Q: What surface of the target, a bacterial plasmid-related protein, does this nanobody cover?
Target sequence: MAQAKPNYSKPIFEQSFTINSLQAQRVVDRVFRRTVSALYGIDVILRIIGDENEIDEVEDIISQLIEDCAKAVDNEQARLDKLMESNGIDEVPDYTDPITFNAKISSPQVGQFVGLVRKLDALMISMDTLWLSSVLSNKQRVDGNYAWQQRIIKLARRIIDIEIRARKSAQAKGKEAEVEQAVPSTDDDITEEETDNPTN
Starting nanobody: DVQLVESGGGVVQPGGSLRLSCVASGYLSDFLRIGWYRQAPGKEREKVAHILILGSTRYADSAKGRFTISRDESKNTVYLQMNSLRPEDTAAYYCRALSLNDIPPYWGQGTLVTVSS

In silico complex, binder last:
Amino acid sequence: MAQAKPNYSKPIFEQSFTINSLQAQRVVDRVFRRTVSALYGIDVILRIIGDENEIDEVEDIISQLIEDCAKAVDNEQARLDKLMESNGIDEVPDYTDPITFNAKISSPQVGQFVGLVRKLDALMISMDTLWLSSVLSNKQRVDGNYAWQQRIIKLARRIIDIEIRARKSAQAKGKEAEVEQAVPSTDDDITEEETDNPTN
Amino acid sequence: DVQLVESGGGVVQPGGSLRLSCVASGYLSDFLRIGWYRQAPGKEREKVAHILILGSTRYADSAKGRFTISRDESKNTVYLQMNSLRPEDTAAYYCRALSLNDIPPYWGQGTLVTVSS
């Protein structure tokens, strides 16, 4: 029997934007929905099992994790911008198969993650531009594209793991029925097939 | 119950160095954040440095450039390397951990650092 979900009025922003790069499209396709679900689940579960100070601390930590990743992307973007400038590159390529990504922003941390996806797309575009301009080799482009895609996927998986562990903590405290009522478990977890053998 | 045991405090002259250790009874991978706070006599406890679960570090302005936080997961230990110590660094230094598996944070017993001529 499916359990009833509470229907509460809650604020959201809906935003629509274009995602050009394959790598950002993969992040959207593979991890975005589950990450947003995890961010919501963390908030709800902590309100069931924690107090206000503990909730604030965990939410601050999650914001810091996302911001640290965003800063790393910004630093690499700045490096690529300088490389493009020093090589006289002032245009970026068109993409053959862009997507329109519609995001429902239900919390500040979701907004941060949406922004991170947009930053990844811009970074991938810069790497592709430098490759097409013969500044980067194909190996440099492919390795860089993959490394940055994987860095964001790893962040998403950590956020999901935080939600899973918060749920286990609630079970240990005898609160599992309350948690299932508020944030029912789903089987929409990320599969392990995207993570090939980490060597090579 | 997680236990945090600090060591490495002592008396040093200005400009000296100390290395503090915090040994945890649990796995470091279970902590969202672990790090160091300090409390000088007559003052409120303040953050010094911490490591987030994914490895990034944060420092108070007073510690930047002089202190380095690090961890060794094989020993379940977090270190605070304190260089160029000043008299205003005199305080009790406490390890604090926020666990994924337990909501209230854990505190160590503290280790005393005295910087004086």

A: A helical patch where the target's Ile61, Leu65, Leu155 and Ile162 lie among charged residues such as Glu57, Asp68 and Arg165. Every structure and binding outcome here is predicted rather than measured. Numbering runs sequentially along each chain, not by an antibody scheme, and all changes are in the binder.

Q: Leu98 in CDR3 rests against target Glu57. How is p.Leu98Ile predicted to fare against the starting design?

A: It fares far worse, and the starting design stays. No reliable bound structure emerges. Isoleucine branches nearer the backbone than leucine, which may suit this position poorly.

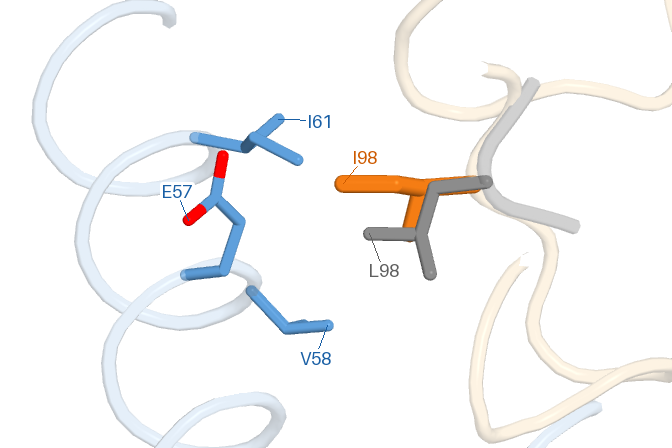
The p.Leu98Ile change near Glu57, Val58 and Ile61, with the old side chain gray, the new one orange and target residues blue. These views use one predicted model apiece and draw its polar contacts as dashes; the text goes by what most predictions agree on, which may be fewer bonds.

Q: Arg58 in CDR2 forms a salt bridge with target Asp68. Is p.Arg58His predicted to bind worse than the starting design?

A: No, better, and it becomes the current lead. His58 hydrogen-bonds to Asp68 instead. A shorter, less flexible side chain may hold that partner at a smaller cost in lost motion.

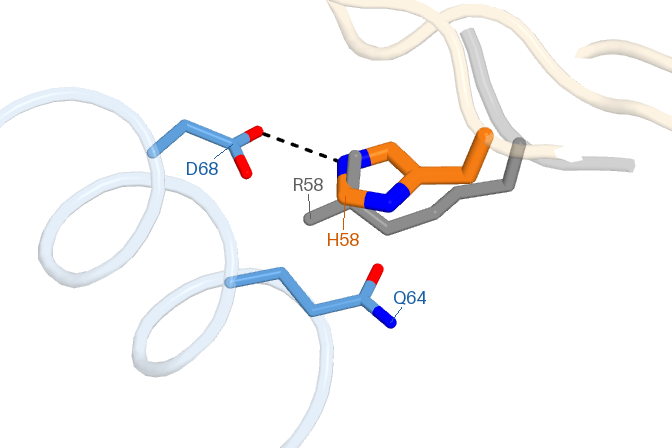
The p.Arg58His change beside target Gln64 and Asp68.

Q: In CDR2, Leu52 lies against target Gln64 and Leu65, and Ile53 against Leu65 and Arg158. Where does p.Leu52Gln with p.Ile53Leu rank in predicted binding?

A: Below the current lead, which stays. Gln52 keeps Gln64 but loses Leu65, while Leu53 keeps Leu65 and trades Arg158 for Ile162. Binder Ser56 also stops packing against Asp68. Poorer nonpolar cover for Leu65 may be the cost, though either change could be responsible.

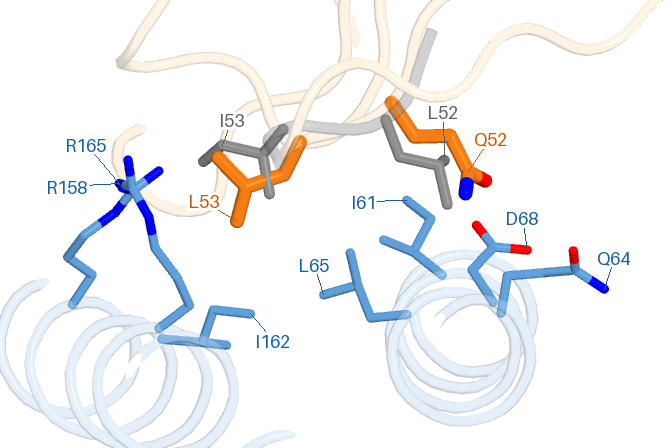
The p.Leu52Gln and p.Ile53Leu changes around target Gln64, Leu65, Arg158 and Ile162.

Q: With Ile53 still against target Leu65 and Arg158, how is p.Ile53Trp expected to fare?

A: Far worse than the current lead, so it is dropped. The complex cannot be modelled with confidence. Tryptophan is probably too bulky for the space between those helices.

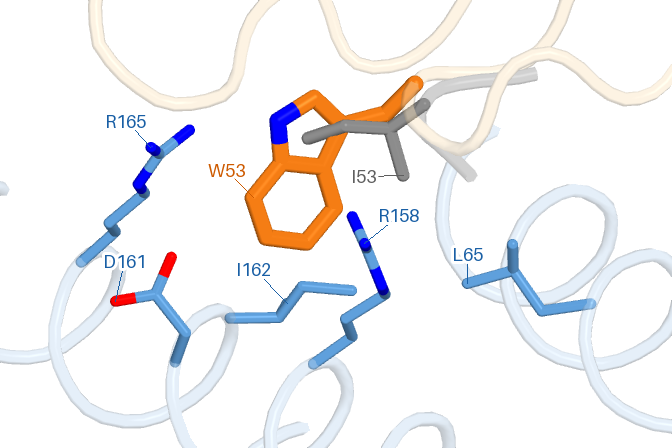
The p.Ile53Trp change near target Leu65, Arg158 and Ile162.

Q: Leu52 touches target Gln64 and Leu65, and Leu54 now touches Leu65, Lys154, Leu155 and Arg158. Is p.Leu52Thr with p.Leu54Gln predicted to bind worse than the current lead?

A: Yes, far worse, and neither is kept. No dependable binding position is found. Both put polar groups where leucines cover Leu65, plausibly weakening a hydrophobic cluster, but their effects cannot be separated.

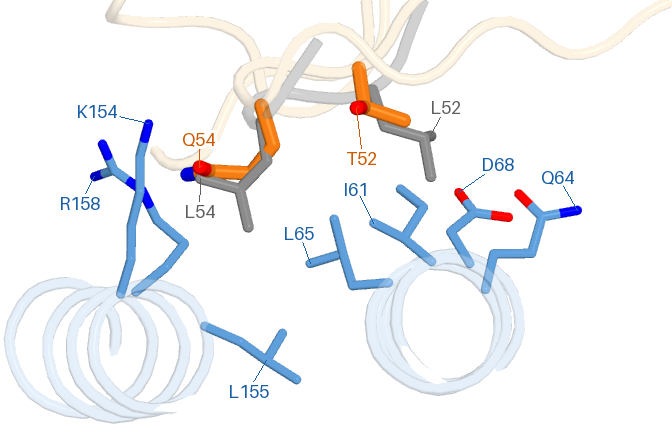
The p.Leu52Thr and p.Leu54Gln mutant laid onto the earlier design's pose, near target Gln64, Leu65 and Leu155.

Q: Ser56 in CDR2 sits against target Asp68 and hydrogen-bonds to it. Where does p.Ser56Arg rank in predicted binding?

A: Far below the current lead, so serine stays. The mutant has no trustworthy bound arrangement. Although its charge complements Asp68, arginine may be too long for such close quarters.

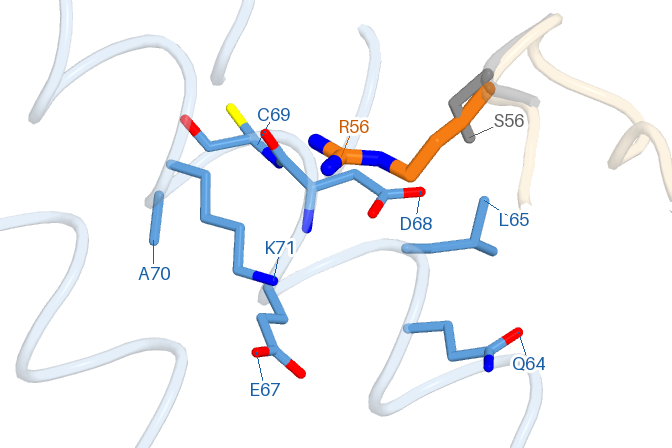
The p.Ser56Arg mutant laid onto the earlier design's pose, near target Gln64, Glu67 and Asp68.

Q: Asp102 in CDR3 has no lasting contact with the target. How is p.Asp102Tyr predicted to fare?

A: It fares better and becomes the current lead. Tyr102 makes no lasting contact either, so the contacts do not explain the gain.

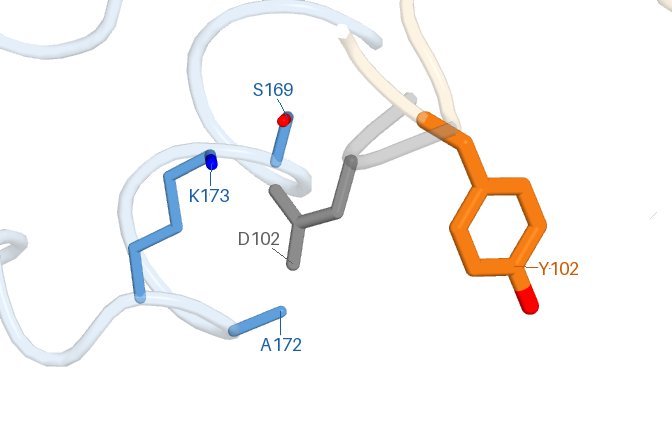
The p.Asp102Tyr change near target Ser169, Ala172 and Lys173.

Q: His58 hydrogen-bonds to target Asp68 and also leans on Gln64. Is p.His58Tyr expected to bind worse than the current lead?

A: Yes, far worse, and histidine stays. Tyr58 holds neither partner steadily. Its larger ring probably puts the hydrogen-bonding group in the wrong place, and it lacks the flexibility that lets arginine reach Asp68.

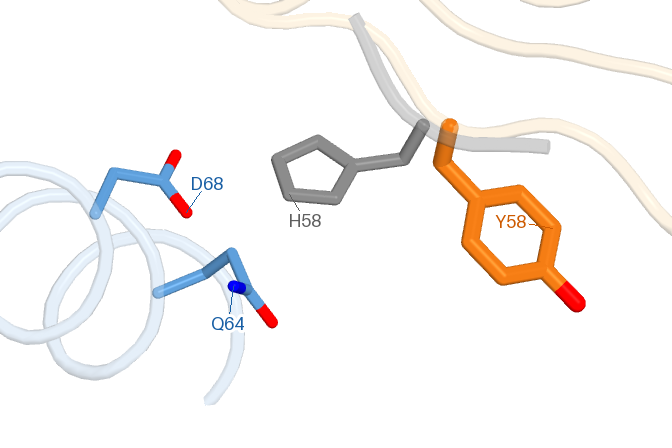
The p.His58Tyr change beside target Gln64 and Asp68.

Q: In CDR3, Tyr102 has no steady partner and Pro104 only grazes target Glu54. Where does p.Tyr102Asp with p.Pro104Lys rank in predicted binding?

A: Above the current lead, and both carry forward. Asp102 brushes Ser169 and Lys173, while Lys104 makes no steady contact. Binder Ile103 gains target Leu46 and binder Pro105 gains Glu54, though Leu100 loses a backbone hydrogen bond to Ser169. Only Lys104 distinguishes this mutant from the earlier Asp102 lead, so replacing proline may let the loop settle differently.

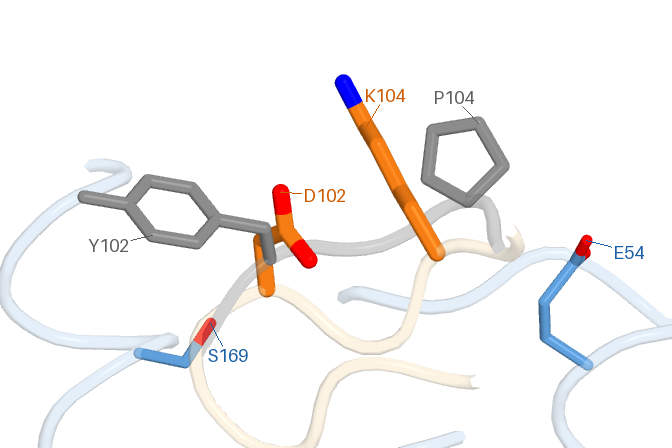
The p.Tyr102Asp and p.Pro104Lys changes with target Glu54 and Ser169.

Q: Ser56 and His58 both hydrogen-bond to target Asp68, and His58 touches Gln64. How is p.Ser56Gly with p.His58Lys predicted to fare?

A: Worse than the current lead, so the pair is dropped. Gly56 only skims Gln64 and Asp68, and Lys58 keeps just Gln64. Binder His50 gains a hydrogen bond to Gln64 and Leu52 reaches Ile61, while Leu32 leaves Val58. Losing both bonds to Asp68 probably outweighs the gains.

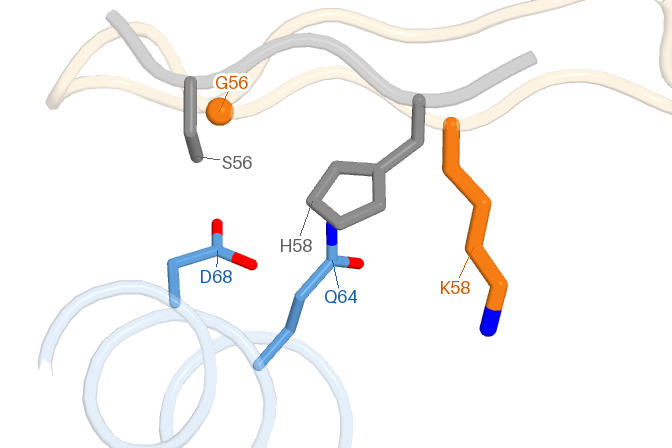
The p.Ser56Gly and p.His58Lys changes beside target Gln64 and Asp68.

Q: Leu98 still rests on target Glu57. Is p.Leu98Phe predicted to bind worse than the current lead?

A: No, better, and it takes over. Phe98 covers Val58 and Ile61 as well as Glu57. Binder Arg33 gains a salt bridge to Asp60 but packs less against Glu57, Asp30 loses its bridge to Arg165, and Leu32 leaves Val58. The ring seems to fill nonpolar space while avoiding isoleucine's early branching.

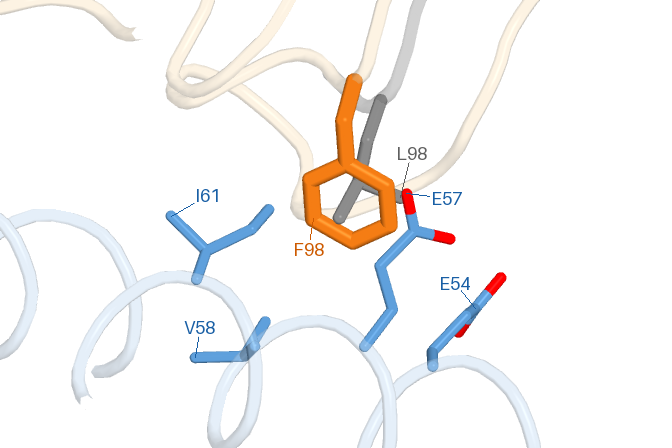
The p.Leu98Phe change against target Glu57, Val58 and Ile61.

Q: Arg33 in CDR1 forms salt bridges with target Glu57 and Asp60, hydrogen-bonds to Gln64 and touches Ile61. Ser56 bonds to Asp68, and Ile103 now only grazes Leu46, Glu54, Val58, Ala166 and Ser169. Where do p.Arg33Glu, p.Ser56Gly and p.Ile103Phe together rank in predicted binding?

A: Above the current lead, and all are kept. Phe103 nestles against Leu46, Val58, Ile162, Arg165, Ala166 and Ser169. Glu33 keeps Ile61 but sits near the like-charged Glu57, and Gly56 just brushes Asp68. Binder Asp30 regains its Arg165 bridge, and Leu54 packs against Arg158. Fuller packing may outweigh the lost polar bonds, but no single change can be credited.

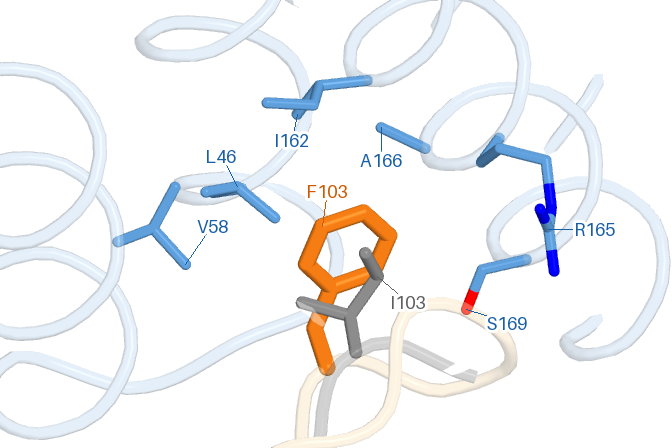
The p.Ile103Phe change among target Leu46, Val58, Ile162, Arg165, Ala166 and Ser169.

Q: Asp102 lightly touches target Ser169. How is p.Asp102Glu predicted to fare?

A: About equally, so the current lead stays. Glu102 only brushes Ser169 and Lys173. Keeping the same charge at the edge of the interface probably alters little.

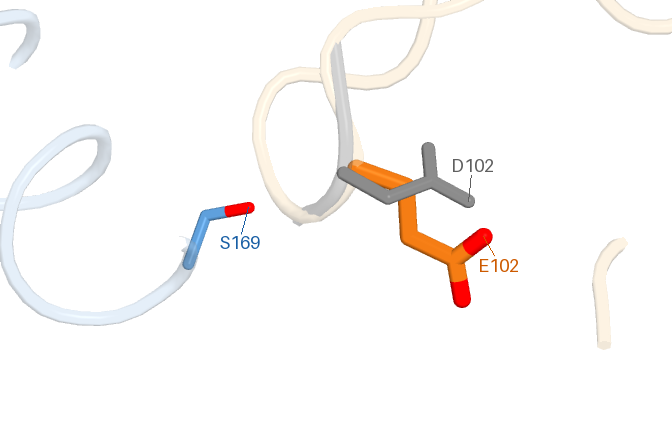
The p.Asp102Glu change near target Ser169.

Q: Asp30 in CDR1 pairs with target Arg165, Asp102 grazes Ser169, and Phe103 fills the space around Leu46, Val58 and Ile162. Is combining p.Asp30Arg, p.Asp102Tyr and p.Phe103Leu expected to make binding worse?

A: Yes, far worse, and none is kept. Arg30 has no steady partner, Tyr102 merely grazes Ser169, and Leu103 holds only Leu46 and Ala166. The lost salt bridge and thinner packing are both plausible causes. Tyr102 helped earlier, though in a different background.

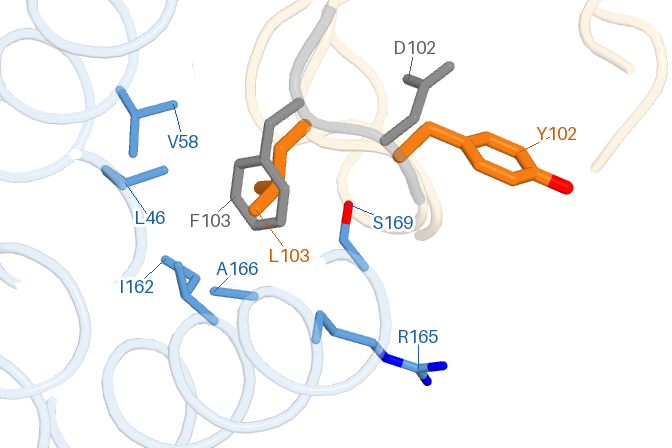
The p.Phe103Leu and p.Asp102Tyr changes near target Leu46, Val58, Ala166 and Ser169.

Q: Leu52 remains against target Gln64 and Leu65. Where does p.Leu52Pro rank in predicted binding?

A: Far below the current lead, so leucine stays. Pro52 keeps only Leu65. Binder Phe98 loses Ile61 and Leu100 loses Arg165, although Leu32 gains Val58. Proline's short reach and constrained backbone may distort CDR2 and shift the whole binder.

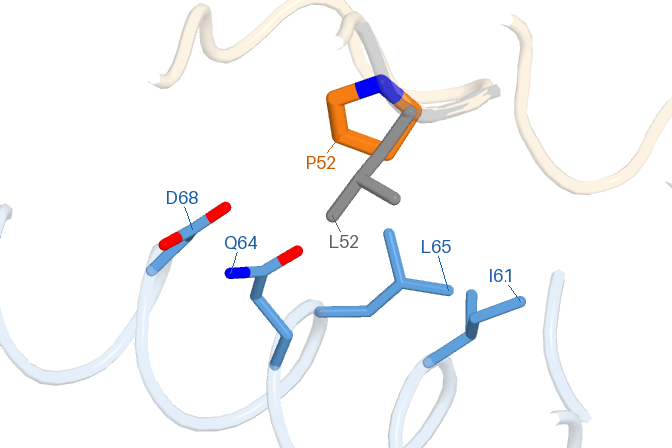
The p.Leu52Pro change near target Ile61, Gln64 and Leu65.

Q: Which design is best overall?

A: The one carrying p.Arg33Glu, p.Ser56Gly, p.Arg58His, p.Leu98Phe, p.Ile103Phe and p.Pro104Lys. It is predicted to bind far better than the starting design, with a confidently modelled interface.
Final nanobody: DVQLVESGGGVVQPGGSLRLSCVASGYLSDFLEIGWYRQAPGKEREKVAHILILGGTHYADSAKGRFTISRDESKNTVYLQMNSLRPEDTAAYYCRAFSLNDFKPYWGQGTLVTVSS

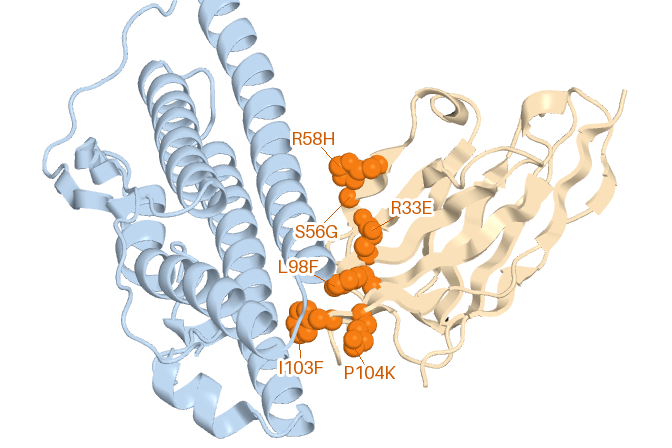
The final complex, with the target pale blue, the binder pale orange and side chains that differ from the start as orange spheres.

Q: What does this target want from a binder?

A: The predictions favor close-fitting hydrophobic side chains framed by polar partners. In CDR2, that means Leu52, Ile53 and Leu54 around target Leu65. In CDR3, it means Phe98 over Val58 and Ile61 and, with less direct evidence, Phe103 between Leu46 and Ile162. Binder Leu32 and Leu100 add cover for Ile162.

Among polar contacts, the predictions favor His58 for target Asp68 and a small residue at 56. The best design also pairs Asp30 with Arg165, Arg96 with Glu57 and His50 with Gln64, and has Lys104 against Glu54. Position 102 is fairly tolerant, and Glu33 is accepted without being shown to help.

They argue against isoleucine at 98, proline at 52, tryptophan at 53, arginine at 56 and tyrosine at 58. From combined changes, they also caution against polar residues at 52 and 54, giving up both hydrogen bonds to Asp68, and reversing the charge at 30 while shrinking 103.